Scientist: The target is an SRPBCC domain-containing protein from Acetobacteraceae.

Target sequence: MYEKSANILIDAPIAMVWDALTSPPLIERYFFGTKLTTDWQIGASMIFRGEYQGKHYEDRGTVLAFEPRAGLSYSYWSSFSGTEDLPEARLVIRYRLGDENGRVNITVTTSNCATEEQADHAAQNWDIVLHGLKTMVESGEGG

Starting minibinder: SKEEREKEEAKKLLEKFHKRLRSLRAKRRKAKRKGEPDGLLTMMYFETIRYMRFVGKKYGIDLSEMEEDFKDD

In silico complex, binder last:
């Protein structure tokens, strides 16, 4: 199994960054219009809804860890995978926040990928998401 | 300016994604001709298109030349 990471530095308060990572209305703004439903309890379901080319999709996850202002992780199954949603085959997404000279460093790791190409693809997608998050939060929209 | 720098970085990202999209399309077609499973290739192919369209819309970048490779055939 393969994993890859993406990271970014954000010049904003860690509380604001954390709110943007966990608040569904804020996530929708930088995460391609994705509507997340969850209560962020360990073991809780996560439902990711969105639209692609006029068709609605629904991806699924389960909260694995939740440490305010330090990190979170969840399992993830994409409805686009063409595979059965089996818990042991799901991807694992992990966010870790750290302080870097007064700025927030976010690292996002995608684990349990079937191939290195899938892991590379995931990391490149996270680069886009993280850039959108940075732009939103540094402009003050995350508050 | 910040806006010009962000747009230039977005253009570089689109070029990387476009190159990857062409590779995925070719691999996907090859797998289909061989009767091999292509579910992961299909997922990555459509996700790449989705992200390219999002980036193009967000930064006002014309995707006309790249969209020939968006066809699912």
């Amino acid at each position: 199994m393969y994993e890859k990471s993406a990271n970014i530095l954000i010049d904003a308060p860690i509380a604001m960054v954390w709110d943007a990572l966990t608040s569904p209305p804020l996530i929708e703004r930088y995460f391609f219009g994705t509507k997340l439903t969850t209560d962020w309890q360990i073991g809780a379901s996560m439902i990711f809804r969105g639209e692609y080319q006029g068709k609605h999709y629904e991806d699924r996850g389960t909260v694995l860890a939740f440490e305010p202002r330090a990190g979170l992780s969840y399992s993830y199954w994409s409805s686009f995978s063409g595979t059965e949603d089996l818990p042991e085959a799901r991807l694992v997404i992990r966010y870790r926040l750290g302080d870097e000279n007064g700025r927030v460093n976010i690292t996002v790791t995608t684990s349990n990928c079937a191939t290195e190409e899938q892991a590379d693809h995931a990391a490149q997608n996270w680069d886009i998401v993280l850039h959108g998050l940075k732009t939103m939060v540094e402009s003050g929209e995350g508050g | 300016s910040k806006e010009e720098r962000e747009k230039e970085e977005a253009k570089k990202l689109l070029e990387k994604f476009h190159k990857r999209l062409r590779s995925l399309r070719a691999k996907r077609r090859k797998a289909k001709r061989k009767g091999e499973p292509d579910g992961l290739l299909t997922m990555m192919y459509f996700e790449t298109i989705r992200y390219m369209r999002f980036v193009g819309k967000k930064y006002g970048i014309d995707l006309s030349e790249m969209e020939e490779d968006f066809k699912d055939d």

All structures and binding effects here are computed rather than measured.

What does phenylalanine in place of the binder's Arg50 do?

Colleague: It is predicted to be harmless, with no real gain, so the start remains the baseline. The start has no reliable placement on the target. Phe50, on helix 2, lies against target Phe32 and Tyr52, but this aromatic pairing brings no clear benefit.

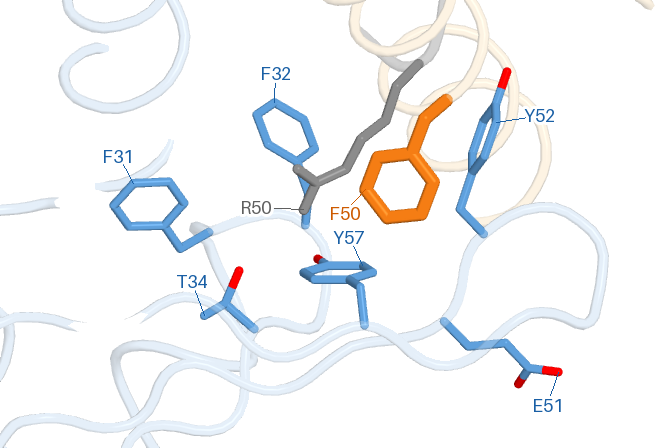
Phenylalanine (orange) in place of binder Arg50 (gray), with target residues including Phe32, Tyr52 and Tyr57 in blue. In every panel, a dashed line is a polar contact in that particular model; only those that persist from model to model count as bonds in the text.

Scientist: And phenylalanine in place of Leu40, with alanine in place of Val55?

Colleague: The predicted effect is neutral. With these helix 2 mutations the binder's placement stays uncertain, leaving no contacts to interpret.

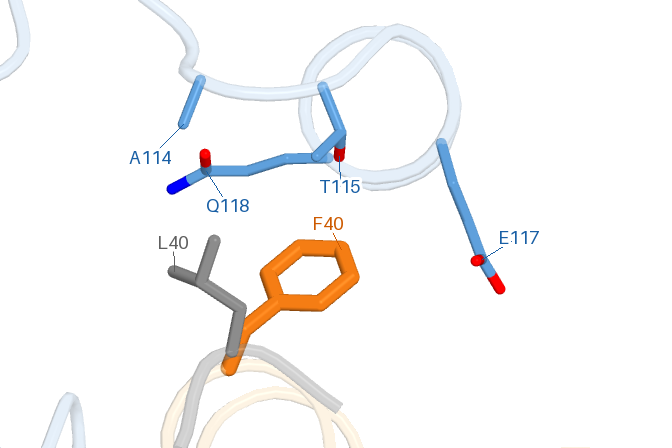
Phenylalanine in place of binder Leu40, with target Ala114, Glu117 and Gln118.

Scientist: What about arginine in place of Lys27 and alanine in place of Phe54?

Colleague: No real change is predicted. One keeps a positive charge on helix 1, the other removes a ring from helix 2, and the docking remains unresolved.

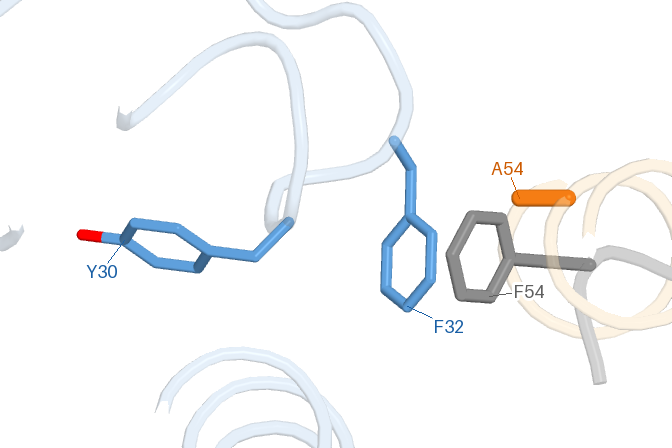
Alanine in place of binder Phe54, with target Tyr30 and Phe32.

Scientist: Arginine in place of Leu40?

Colleague: That is predicted to be harmless but no help. A charge here, like the earlier ring, leaves the binder without a definite position.

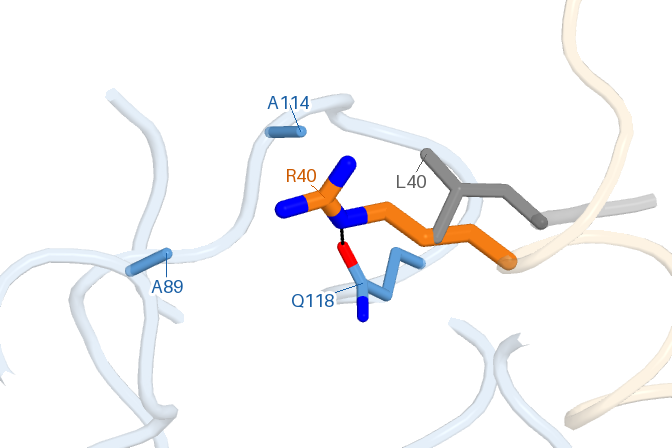
Arginine in place of binder Leu40, with target Ala114 and Gln118.

Scientist: How does methionine in place of Phe54 fare?

Colleague: It comes out neutral in the predictions. A flexible hydrophobic chain replaces the ring, still with no trustworthy arrangement of the complex.

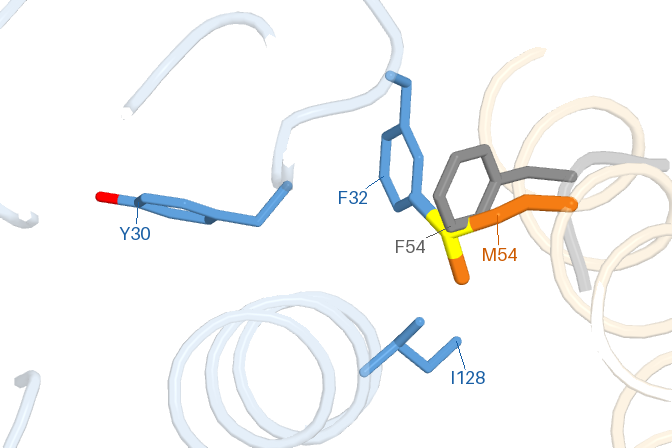
Methionine in place of binder Phe54, with target Tyr30, Phe32 and Ile128.

Scientist: What about arginine in place of Leu13 and isoleucine in place of Phe17?

Colleague: The pair is predicted to be harmful, so the baseline stays. Helix 1 gains a charge and loses a ring, but neither design docks convincingly, and the blame cannot be divided.

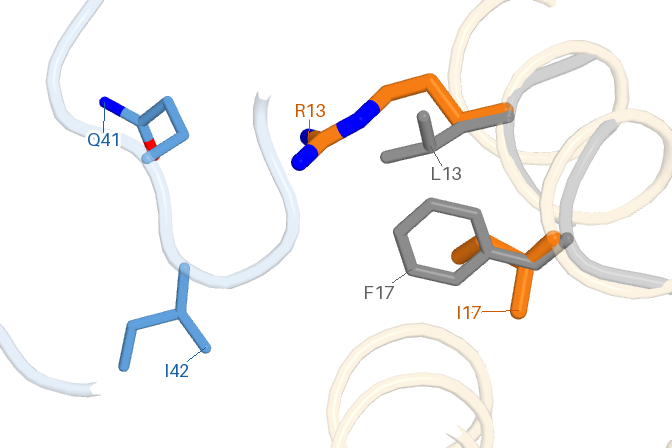
Arginine and isoleucine in place of binder Leu13 and Phe17, with target Gln41 and Ile42 and the old binder laid onto the new pose.

Scientist: And isoleucine in place of Tyr51?

Colleague: It is predicted to be helpful, and this design becomes the baseline. The binder now takes a defined position, with Ile51 on helix 2 against target Phe32, Asn125 and Ile128. A compact, branched side chain may fit this largely hydrophobic patch better than a long ring with a hydroxyl.

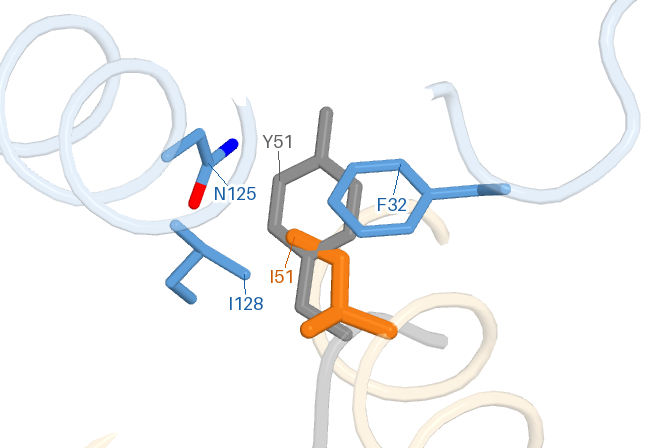
Isoleucine in place of binder Tyr51, with target Phe32, Asn125 and Ile128.

Scientist: What do glutamine in place of Glu47 and aspartate in place of Phe54 do?

Colleague: Together they are predicted to be harmful. In the baseline, Glu47 on helix 2 hydrogen-bonds to target His121, and Phe54 rests on target Phe32. With the mutations, the placement becomes uncertain again. A carboxylate beside that ring could be costly, though neither mutation is isolated.

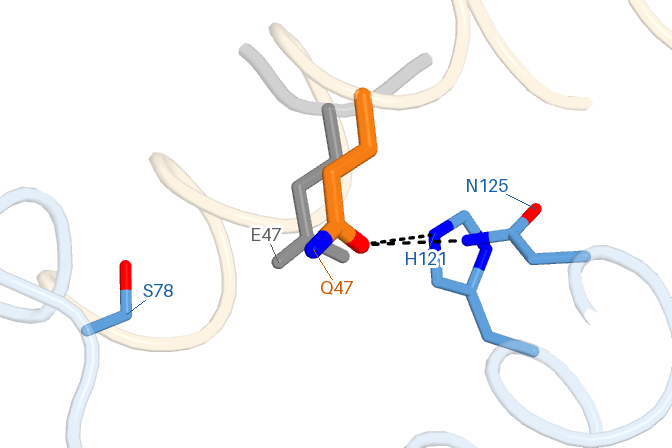
Glutamine in place of binder Glu47, with target Ser78, His121 and Asn125.

Scientist: Tyrosine in place of Phe46?

Colleague: Harmless, by prediction, and the baseline is unchanged. Either ring at this helix 2 position meets target Tyr52 and Phe80, so the hydroxyl seems to add little.

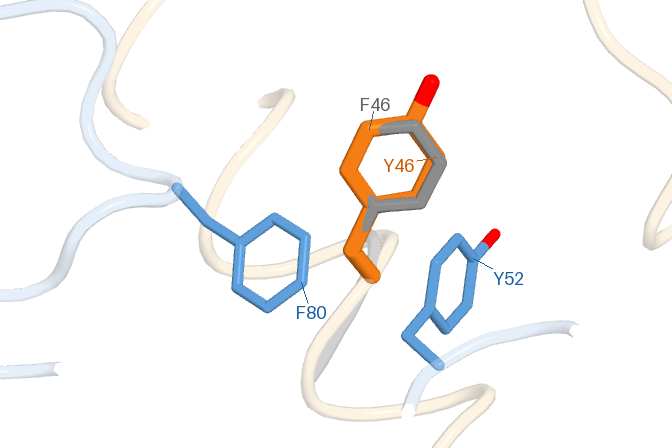
Tyrosine in place of binder Phe46, with target Tyr52 and Phe80.

Scientist: What about lysine in place of Glu9, with methionine in place of Tyr45?

Colleague: This pair is predicted to be very helpful, and both join the baseline. Neither position 9 on helix 1 nor 45 on helix 2 touches the target consistently, before or after. Elsewhere, Glu47 gains a hydrogen bond to target Asn125, and Ile51 gains packing against target Ile128 in this comparison. The effect may be indirect, but the contacts do not reveal which mutation matters.

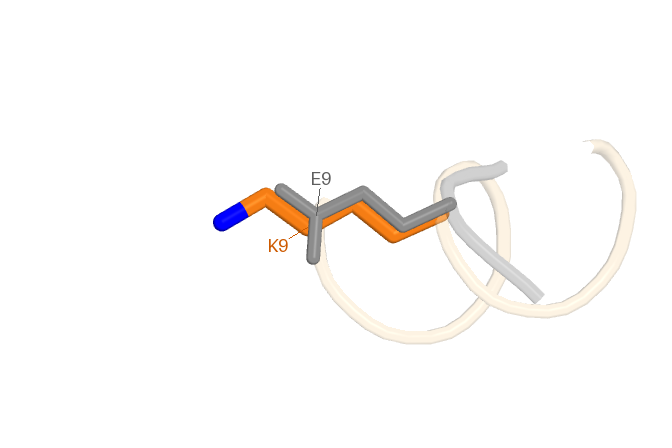
Lysine in place of binder Glu9, with no target residue near enough to draw.

Scientist: And serine in place of Phe46?

Colleague: The prediction is that it is very harmful. Ser46 still meets target Tyr52 and Phe80, but the contacts just gained by Glu47 and Ile51 disappear, while binder Phe70 gains a backbone hydrogen bond to target Gln53. A small polar group may sit poorly against those rings.

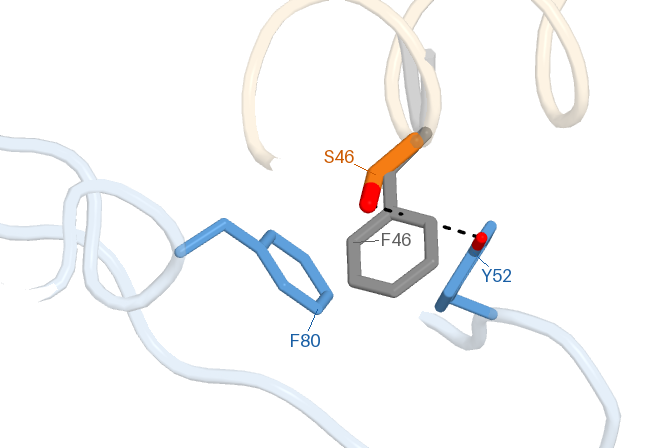
Serine in place of binder Phe46, with target Tyr52 and Phe80.

Scientist: Histidine in place of Phe17?

Colleague: That is predicted to be harmful. Both rings lie against target Ile128, but the more polar histidine is probably a poorer partner for a hydrocarbon side chain.

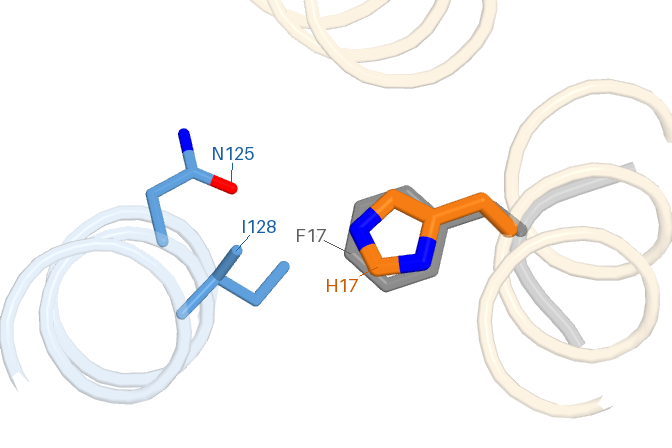
Histidine in place of binder Phe17, with target Asn125 and Ile128.

Scientist: How about leucine in place of Glu47 and glutamine in place of Phe70?

Colleague: A very harmful effect is predicted. In the baseline, Glu47 hydrogen-bonds to target His121 and Asn125, while Phe70 on helix 3 grazes target Tyr52 and Gln53. The new design has no dependable placement. Leucine cannot make those bonds, which may contribute, but either mutation could be responsible.

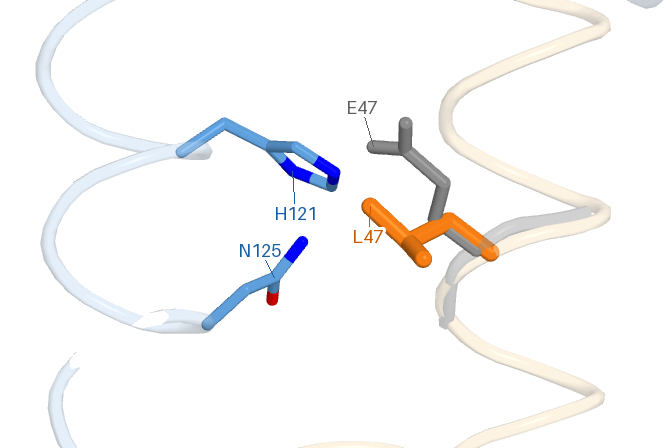
Leucine in place of binder Glu47, laid onto the earlier design's pose, with target His121 and Asn125.

Scientist: Tyrosine in place of Arg50?

Colleague: It is predicted to be harmful. Arg50 lies along target Phe32 and Tyr57 and hydrogen-bonds to the latter. Tyr50 instead bonds to the backbone of target Phe32 and contacts Phe32 and Tyr52. Losing Tyr57 may matter here, although phenylalanine was neutral in the poorly docked start.

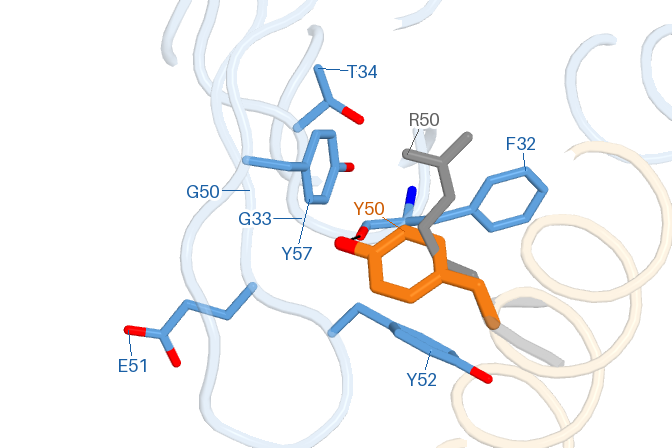
Tyrosine in place of binder Arg50, with target Phe32, Tyr52 and Tyr57.

Scientist: And valine in place of Phe17?

Colleague: This mutation is predicted to be helpful and enters the baseline. Valine only brushes target Ile128, where the ring packed, and Glu47 loses its bond to target Asn125. However, binder Arg20, Lys27 and Phe54 gain contacts with target Gln124, Glu117 and Gly33, respectively. A smaller nonpolar residue may let the helices settle differently.

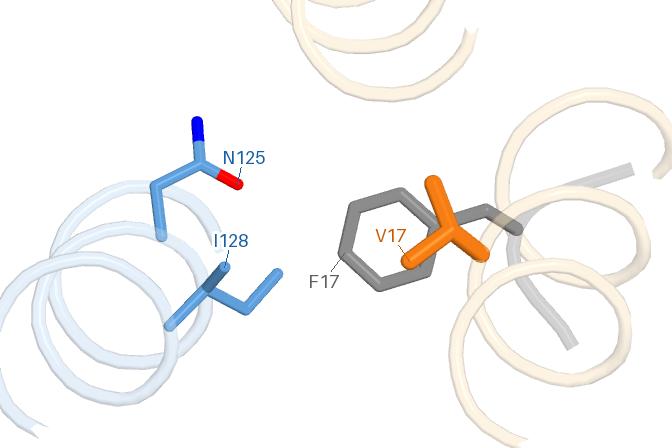
Valine in place of binder Phe17, with target Asn125 and Ile128.

Scientist: What about phenylalanine in place of Val17, with alanine in place of Phe46?

Colleague: The combination is predicted to be helpful and becomes the baseline. Phe17 rests against target Ile128 again, and Ala46 keeps contact with target Tyr52 and Phe80. Binder Arg20 and Leu24 now meet target His121, with Arg20 hydrogen-bonding to its backbone. Glu47 loses its bond to that histidine, and the packing against target Gln124 and Glu117 gained with valine disappears.

Since Phe17 is restored, only Ala46 separates this design from the baseline before valine, so alanine earns the credit over that design. Serine's problem therefore looks more like polarity or weaker helix formation than size.

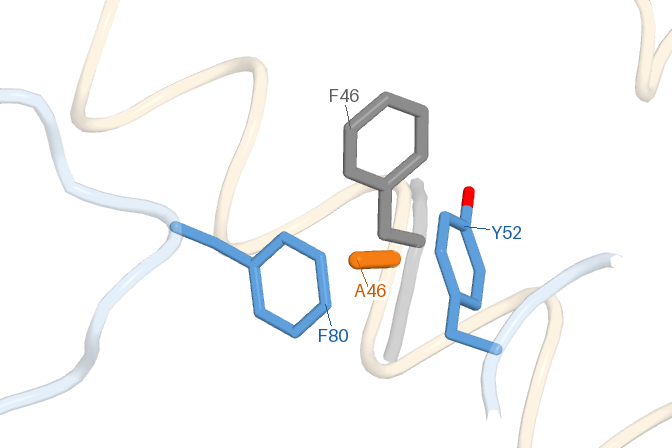
Alanine in place of binder Phe46, with target Tyr52 and Phe80.

Scientist: Which design is best overall?

Colleague: That last one, predicted to bind far better than the start, with a confidently modelled interface. It carries Lys9, Met45, Ala46 and Ile51.

Its sequence is: SKEEREKEKAKKLLEKFHKRLRSLRAKRRKAKRKGEPDGLLTMMMAETIRIMRFVGKKYGIDLSEMEEDFKDD

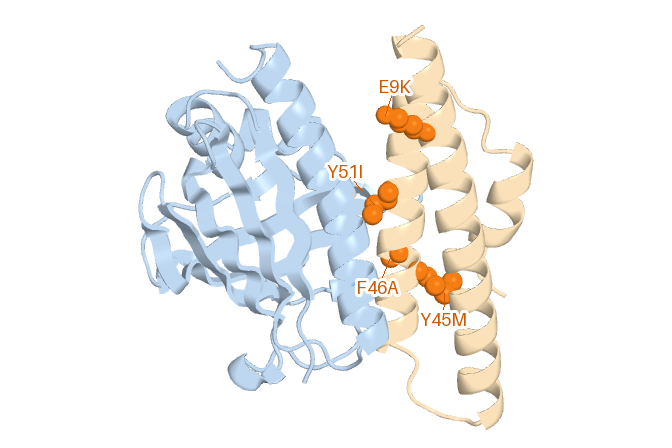
The final complex, with the target pale blue, the binder pale orange and side chains that differ from the start as orange spheres.

Scientist: So what does this target want from a binder?

Colleague: The predictions favor compact nonpolar residues on helix 2: isoleucine at 51 against target Phe32 and Ile128, and alanine at 46 against target Tyr52 and Phe80, where rings are also tolerated. At 17, facing target Ile128, they favor phenylalanine or valine. At 50 they favor arginine, which in the best design hydrogen-bonds to target Thr34 and Tyr57. Lys9 and Met45 are favored as a pair, despite making no steady contact.

The modelled interface also uses Met43 against target Phe80, Met44 and Arg20 around target His121, Phe54 against target Phe32, and a salt bridge from Lys27 to target Glu117, though their individual contributions are not established.

The predictions argue against serine at 46, histidine at 17 and tyrosine at 50 or 51. Replacing Glu47 deserves caution, but it was only changed alongside other mutations, and the best design does without its earlier hydrogen bonds.